User: The target is a probable molybdenum cofactor guanylyltransferase from Desulfovermiculus: MLTAVSGAILCGGLNTRMHGQAKSHLRLGRQTFLQRLTQSLQSVCSETSIITRNPEEYSSCNMPVHTDIFSLRCSLSGIHAALSYSPRQHVFITACDTPLLVPGVIRLLMDKGSKADDVVVPVINGYFEPLCAIYSQNCLPVLSRLLENKQAKISGIYSRVRVHTVQEVEVRTVDPHLDSFINVNTPEDLSALQKR

The starting minibinder is: NSSSKKIKELLKELKKNIKNFIKSFKQLIVRLEKLEEKKDGEEDEEEEEEEEEEEDDFNEEKLRFESNIKSIFYLIKEIKEKQ

In silico complex, binder last:
């Protein structure tokens, strides 16, 4: 069981914009995606930060904003930055396009993980969910090597570190509809959520 | 009744997880065959990178296969406890 984790919201990777607008600024009801995610993370995590390549877009936020250290534009770069700047060994990492993230999922990952795990990641519909997962700072040397070799595949770290998978059936005990994993990629996706 | 509906839902989920297990097993075989093909090849820098990627793909699929097995055992346990 992990008792304390930091939280990081990745707002600077691929697919973070829709029609030129940052997805983090899109609204669902009265809140932006960023506001929803921040609320969820702060309810569980000891502290929360934003990782982005455009820190000026987040100057009004009441939390630290950090910029990617590696220039390669990929999610691995964001994960690496989140771990590098974290005051804690373990960091929960989420994308900015999953506005319905359920805080209970974060708690479940903490409950199922241990200090010996380098990654605690859900498997949903047969696929890893790497941008809804806990990473240890022990991943930093492997992440650095992958990024130096320009290897952008986020799942490429999993063969090189200790991975604890959390099964979909376990996730459904705290998030029965898997709302945490609904990505907003198109205006149609956003419209469908707003009608809910 | 509530227990009967829960068991039916668990059995439906178990069927889904068996399908995922079969898919993962087939993918493991595909990945293993690719690794065996690389053993016969001439080694150069490009092939060394390809071999590393194939080993990563195999290990990733192995993790997925193990995850599917965990889900199946979890569901069997839950069904037994509800009986």
């Amino acid at each position: 069981m992990l008792t304390a984790v930091s939280g990081a919201i990745l707002c600077g990777g691929l697919n973070t914009r829709m029609h030129g607008q940052a997805k983090s600024h899109l609204r669902l009801g009265r809140q932006t995606f960023l506001q929803r995610l921040t609320q969820s993370l702060q309810s569980v995590c000891s502290e929360t930060s934003i990782i982005t390549r455009n820190p000026e877009e987040y100057s009004s936020c009441n939390m630290p904003v950090h910029t990617d250290i590696f220039s390669l534009r990929c999610s691995l770069s964001g994960i690496h930055a989140a771990l590098s700047y974290s005051p804690r060994q373990h960091v929960f990492i989420t994308a900015c396009d999953t506005p319905l993230l359920v805080p209970g999922v974060i708690r479940l990952l903490m409950d199922k993980g241990s200090k010996a795990d380098d990654v605690v990641v859900p498997v949903i519909n047969g696929y890893f969910e790497p941008l809804c997962a806990i990473y240890s700072q022990n991943c930093l040397p492997v992440l650095s090597r992958l990024l130096e070799n320009k290897q952008a595949k986020i799942s490429g770290i999993y063969s090189r570190v200790r991975v604890h998978t959390v099964q979909e059936v376990e996730v459904r005990t705290v998030d029965p509809h898997l709302d945490s994993f609904i990505n907003v990629n198109t205006p149609e996706d956003l419209s469908a959520l707003q009608k809910r | 009744n509530s227990s009967s509906k829960k068991i039916k839902e668990l059995l439906k989920e178990l069927k889904k997880n068996i399908k995922n297990f079969i898919k993962s097993f087939k993918q493991l075989i595909v990945r293993l065959e690719k690794l065996e093909e690389k053993k016969d090849g001439e080694e150069d820098e490009e092939e060394e990178e390809e071999e590393e990627e194939e080993e990563d793909d195999f290990n990733e699929e192995k993790l997925r296969f193990e995850s599917n097995i965990k889900s199946i055992f979890y569901l069997i346990k839950e069904i037994k406890e509800k009986q």

Model: All structures and binding effects here are computed and would need experiments to confirm them.

User: Should Ser67Thr/Asn68Leu/Ser71Met/Leu75Phe be considered a gain-of-binding variant? On the binder's second helix, Ser67 and Ser71 hydrogen-bond to target Gln167, Leu75 rests on target Val169, and Asn68 has no steady partner.

Model: No, it is predicted to lose binding, and no reliable pose emerges. Larger side chains may crowd the surface around target Gln167, though no single mutation can be blamed.

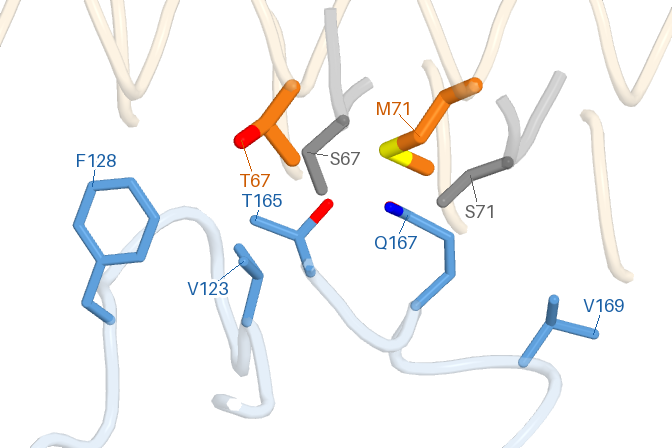
Ser67Thr and Ser71Met near target Thr165 and Gln167, with old side chains gray, new ones orange and target residues blue. These views use one predicted model apiece and draw its polar contacts as dashes; the text follows the consensus of the predictions, so the two can differ.

User: Summarise the binding consequence of Lys23Glu/Leu63Phe/Arg64Phe/Ser71Asn. Lys23 grazes target Tyr127, Leu63 lies against target Tyr158 and Val163, Arg64 meets the target's Phe128 and Gly126 backbone, and Ser71 bonds to target Gln167.

Model: Reduced binding is predicted, with the binder's placement uncertain. Phenylalanine cannot reproduce arginine's hydrogen bond, and the adjacent rings may fit poorly.

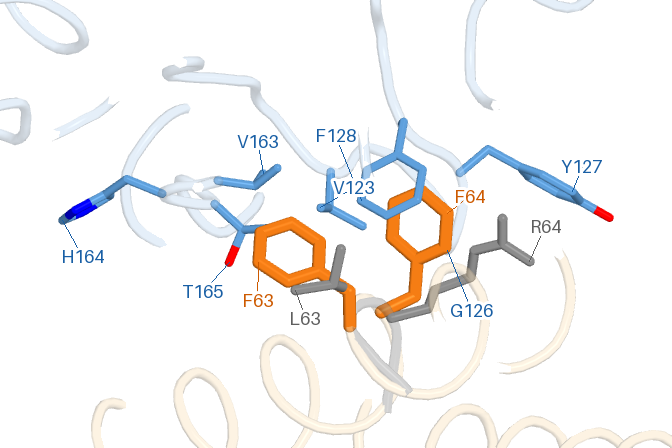
Leu63Phe and Arg64Phe, overlaid on the earlier pose, near target Gly126, Phe128 and Val163.

User: If Lys16Phe were adopted, would it be worth keeping? Lys16, on the first helix, forms a salt bridge with target Glu168 but sits near the positive target Arg172.

Model: Not especially; predicted binding barely changes. Phe16 finds no lasting contact. Losing an attraction and a repulsion together may roughly cancel.

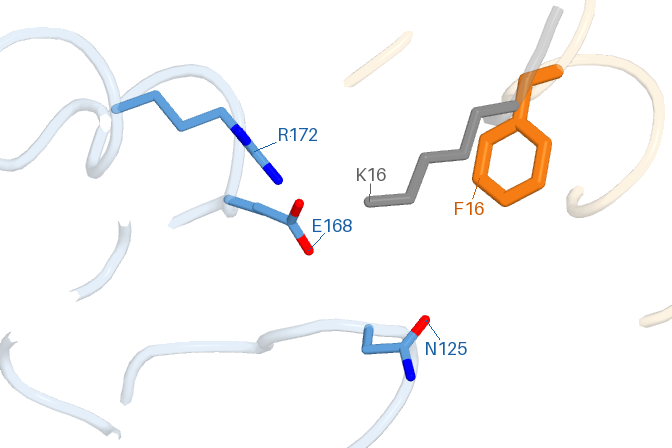
Lys16Phe beside target Asn125, Glu168 and Arg172.

User: Can you tell me whether Tyr74Leu damages the interface? Tyr74, late in the second helix, leans on target Val169 and Glu170.

Model: No, it is predicted to benefit binding, and it enters the working design. Leu74 keeps those contacts and adds target Gln167, while binder Lys70 gains a hydrogen bond to the target's Thr165 backbone. The smaller, nonpolar side chain may let the helix settle more snugly.

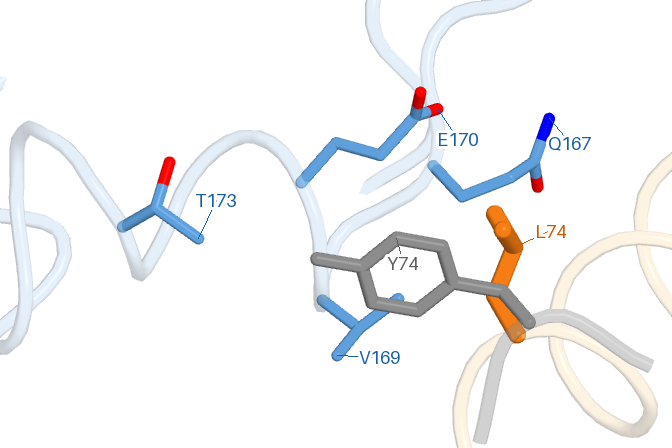
Tyr74Leu beside target Gln167, Val169 and Glu170.

User: If Glu13His/Asp56Gln/Glu60Asn/Ser67Leu went in, would the complex be more or less stable? Glu13 is near target Glu168, Asp56 bonds to target Ser159 and Arg160, Glu60 meets target Phe128 and Ser155, and Ser67 touches target Thr165 and Gln167.

Model: Much less stable, by prediction, with no dependable pose. Gln56 lacks the charge for the salt bridge to target Arg160, and Leu67 trades a hydroxyl for bulk. Either could contribute.

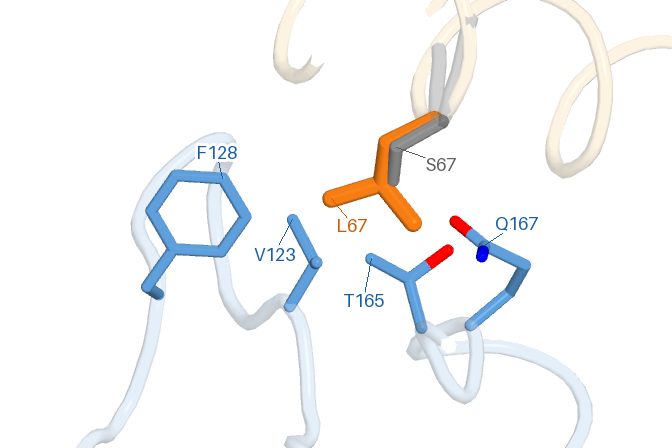
Ser67Leu, overlaid on the earlier pose, near target Thr165 and Gln167.

User: Does Lys16Arg count as a gain-of-binding variant? In the working design, Lys16 rests against target Asn125.

Model: No, predicted binding is neutral, so lysine stays. Arg16 hydrogen-bonds to target Asn125 and pairs with Glu168, but nearby target Arg172 may offset those attractions.

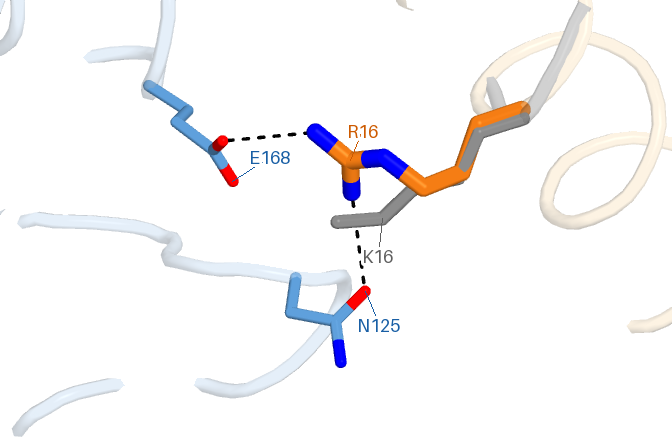
Lys16Arg beside target Asn125 and Glu168.

User: What is the binding consequence of Ser67Tyr alone? Ser67 sits against target Thr165 and hydrogen-bonds to Gln167.

Model: Sharply reduced binding is predicted, and the binder has no convincing placement. This isolates position 67: the helix probably runs too close to the target strand to admit a ring. The earlier variants with threonine or leucine here fit that reading.

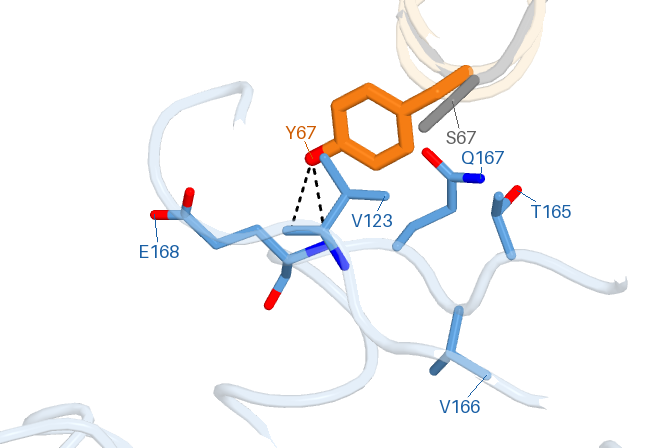
Ser67Tyr near target Val123, Thr165 and Gln167.

User: Would Asp56Asn/Glu60Gly/Arg64Gly/Lys70Asp be worth keeping? Asp56 pairs with target Arg160, Glu60 and Arg64 touch target Phe128, and Lys70 contacts target Thr165 and Gln167.

Model: No, predicted binding declines steeply, leaving no trustworthy pose. Glycines remove packing and tend to loosen a helix, Asn56 gives up a charge, and Asp70 may be too short to replace lysine. Their effects cannot be separated.

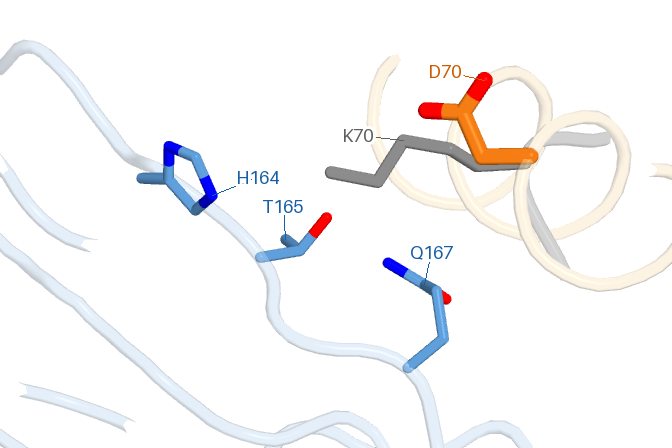
Lys70Asp, overlaid on the earlier pose, near target His164, Thr165 and Gln167.

User: Does Leu63Tyr/Arg64Leu/Ser67Trp/Lys70Ser damage the interface? Leu63 and Arg64 share target Phe128, with Leu63 also on target Val163 and Thr165. Ser67 and Lys70 both meet target Thr165 and Gln167.

Model: Yes, binding is expected to suffer badly, and the docking is unresolved. Given the Ser67Tyr result, Trp67 is a likely source of crowding, though the other mutations may add to it.

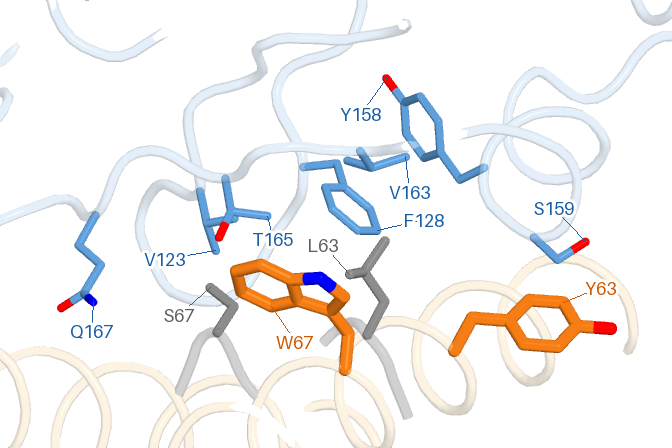
Leu63Tyr and Ser67Trp near target Phe128, Val163 and Thr165.

User: With Glu60Phe, would the complex be more or less stable? Glu60, midway along the second helix, touches target Phe128 and hydrogen-bonds to Ser155.

Model: Much more stable, the predictions say, and Phe60 joins the working design. The ring nestles among target Phe128, Ile154, Ser155 and Tyr158. This largely hydrophobic patch probably suits an aromatic group better than a carboxylate, which is costly to strip of water. Binder Asp57 now supplies a hydrogen bond to target Ser155, and binder Asn20 and Arg64 close onto target Gly126.

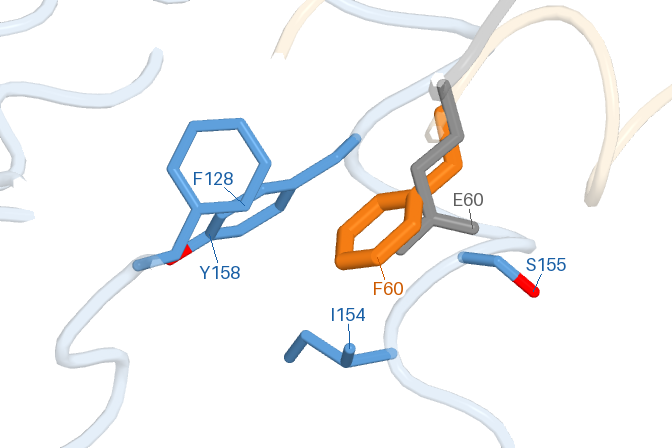
Glu60Phe among target Phe128, Ile154, Ser155 and Tyr158.

User: Should Glu36Ile/Glu54Ala/Glu61Asp/Leu75Ile be considered a gain-of-binding variant? Only Leu75 has a steady target contact, with Val169.

Model: No, modelled binding is neutral, and the working design stands. Ile75 keeps that contact, and the other new residues stay clear of the target. Binder Lys23 gains a hydrogen bond to target Tyr127, with no evident benefit.

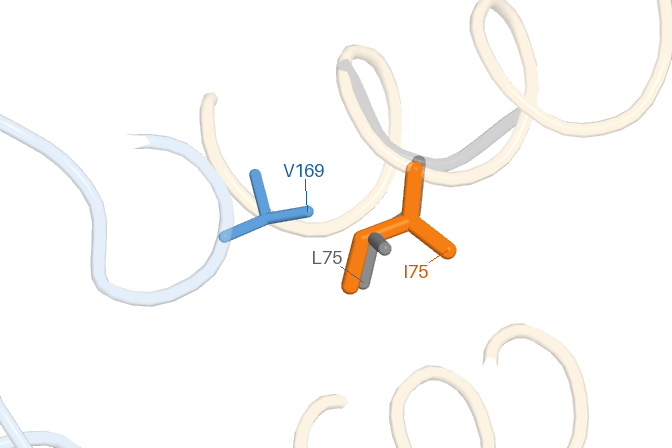
Leu75Ile beside target Val169.

User: Summarise the consequence of Lys16Gln/Asn20Thr/Glu52Leu/Ser71Asn. Lys16 meets target Asn125 and Glu168, Asn20 touches target Gly126, Glu52 brushes target Arg160, and Ser71 lies on target Gln167.

Model: Essentially unaltered binding is predicted, so nothing carries forward. Asn71 hydrogen-bonds to the target backbone at Glu168 and Val169, and Thr20 still touches target Gly126. Gln16 loses the salt bridge and Leu52 has no steady partner, so gains and losses may balance.

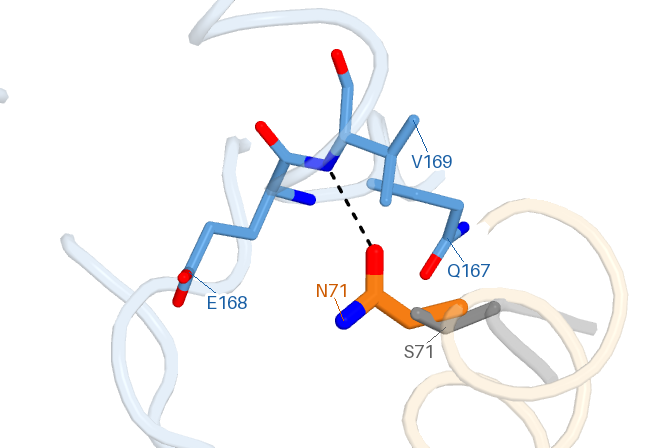
Ser71Asn beside target Gln167, Glu168 and Val169.

User: With Phe60 in place, would Lys16Arg be worth adopting? Lys16 touches target Asn125 and pairs with Glu168, close to Arg172.

Model: Not especially; computed binding barely moves. Arg16 keeps the salt bridge and the nearby like charge but leaves target Asn125. Exchanging one positive group for another seems to matter little here.

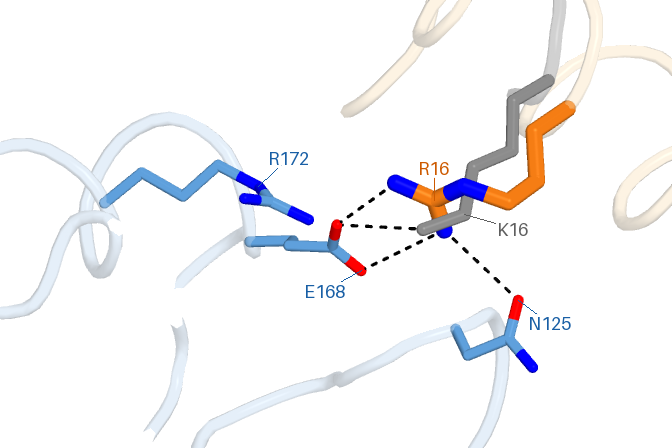
Lys16Arg near target Asn125, Glu168 and Arg172.

User: Would Asn1Gly/Glu53Asp/Phe58Tyr/Lys82Leu harm the interface? Glu53 skims target Gln151, and the others have no regular target contact.

Model: No, predicted binding holds, though without a gain to keep. Asp53 also skims target Gln151 and the rest remain unengaged, probably too peripheral to matter.

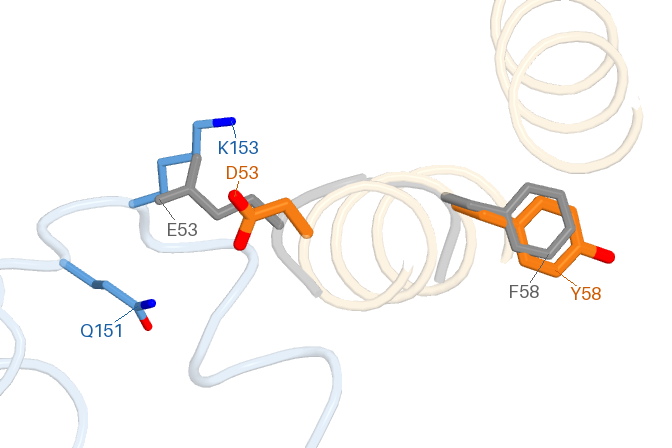
Glu53Asp and Phe58Tyr with target Gln151 and Lys153.

User: If Lys16Arg/Ser71Ala/Leu75Thr/Gln83Leu went in, would the complex be more or less stable? Lys16 meets target Asn125 and Glu168, Ser71 touches target Gln167, Leu75 touches target Val169, and the terminal Gln83 has no steady partner.

Model: More stable in the predictions, and this becomes the working design. Arg16 keeps the salt bridge, Ala71 stays on target Gln167, Thr75 only grazes target Val169, and Leu83 remains free. Binder Leu74 leaves target Val169, while binder Glu13 now lies against target Glu168 and Val169 and bonds to the latter's backbone.

Smaller residues at 71 and 75 may let the first helix approach. Lys16Arg was neutral alone, but no individual mutation can be credited.

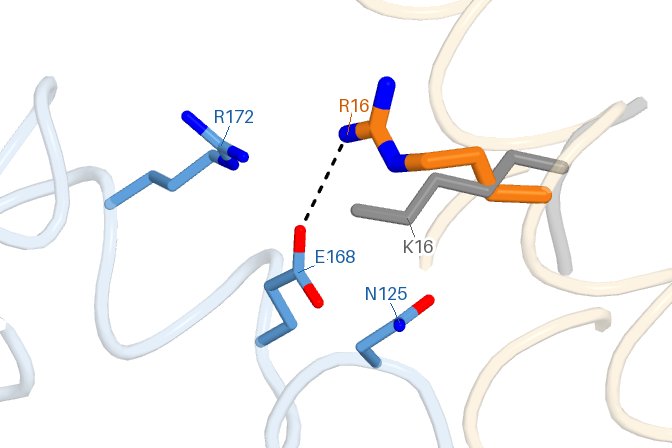
Lys16Arg with target Asn125, Glu168 and Arg172.

User: Is Glu13Lys/Lys23Ser/Leu63Phe/Lys70Gln a gain-of-binding variant? Glu13 now meets target Glu168 and Val169 and pairs with Arg172. Leu63 touches target Phe128 and Val163, Lys70 meets target Thr165 and Gln167, and Lys23 has no steady contact.

Model: No, it is predicted to lose binding heavily, with no credible pose. Lys13 would turn attraction to target Arg172 into repulsion. A ring at 63 also recurs in losing variants, though never on its own.

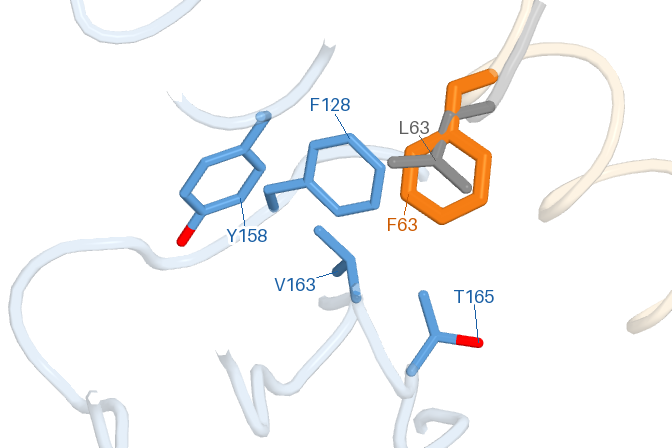
Leu63Phe near target Phe128, Tyr158, Val163 and Thr165.

User: What is the binding consequence of Glu49Met? Glu49, on the second helix, only brushes target Gln151.

Model: Predicted binding is about the same, so glutamate stays. Met49 makes no steady contact. Binder Glu53 gains a hydrogen bond to target Gln151 while binder Glu52 loses its salt bridge to target Arg160, possibly an even trade.

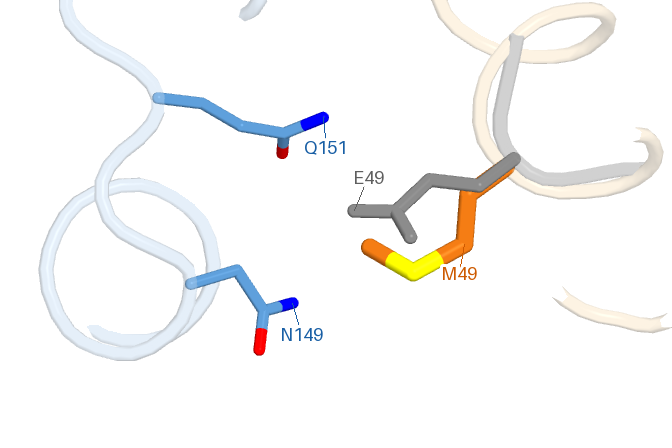
Glu49Met with target Asn149 and Gln151.

User: Which design is best overall?

Model: The one carrying Lys16Arg/Glu60Phe/Ser71Ala/Tyr74Leu/Leu75Thr/Gln83Leu, which has a confidently modelled interface and far better predicted binding than the start: NSSSKKIKELLKELKRNIKNFIKSFKQLIVRLEKLEEKKDGEEDEEEEEEEEEEEDDFNFEKLRFESNIKAIFLTIKEIKEKL

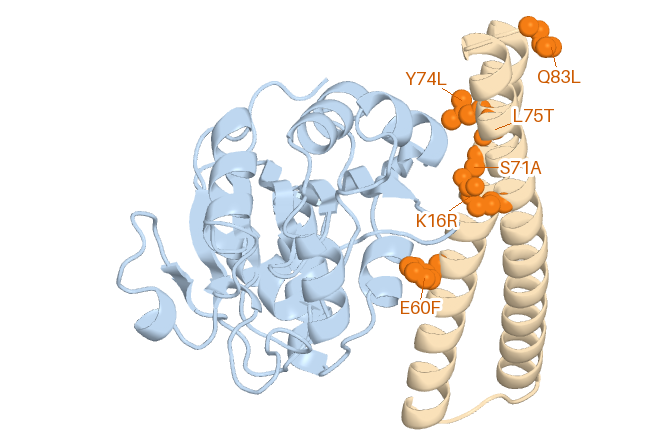
The final complex, with the target pale blue, the binder pale orange and side chains that differ from the start as orange spheres.

User: What does this target want from a binder?

Model: The predictions most clearly favor an aromatic ring at binder position 60, against target Phe128, Ile154 and Tyr158. They also favor leucine over tyrosine at 74, beside target Gln167 and Glu170, and a small residue such as serine at 67, bonding to target Thr165 and Gln167.

Evidence from combined mutations is less certain, but supports keeping binder Leu63 on target Phe128 and Val163, Arg64 along the target's Gly126 loop, and Lys70 reaching the target's Thr165 backbone. Alanine at 71 with threonine at 75 appears to suit the interface too. In the best model, acidic binder residues meet the target's positive charges: Glu13 with Arg172, Glu52 and Asp56 with Arg160, and Asp57 with Lys153.

The predictions argue against bulk at 67 and, more tentatively, against rings at 63, glycines in the contact helix and removing the negative charge at 13 or 56. Changes at 16 alone, or away from the interface, offer little predicted gain.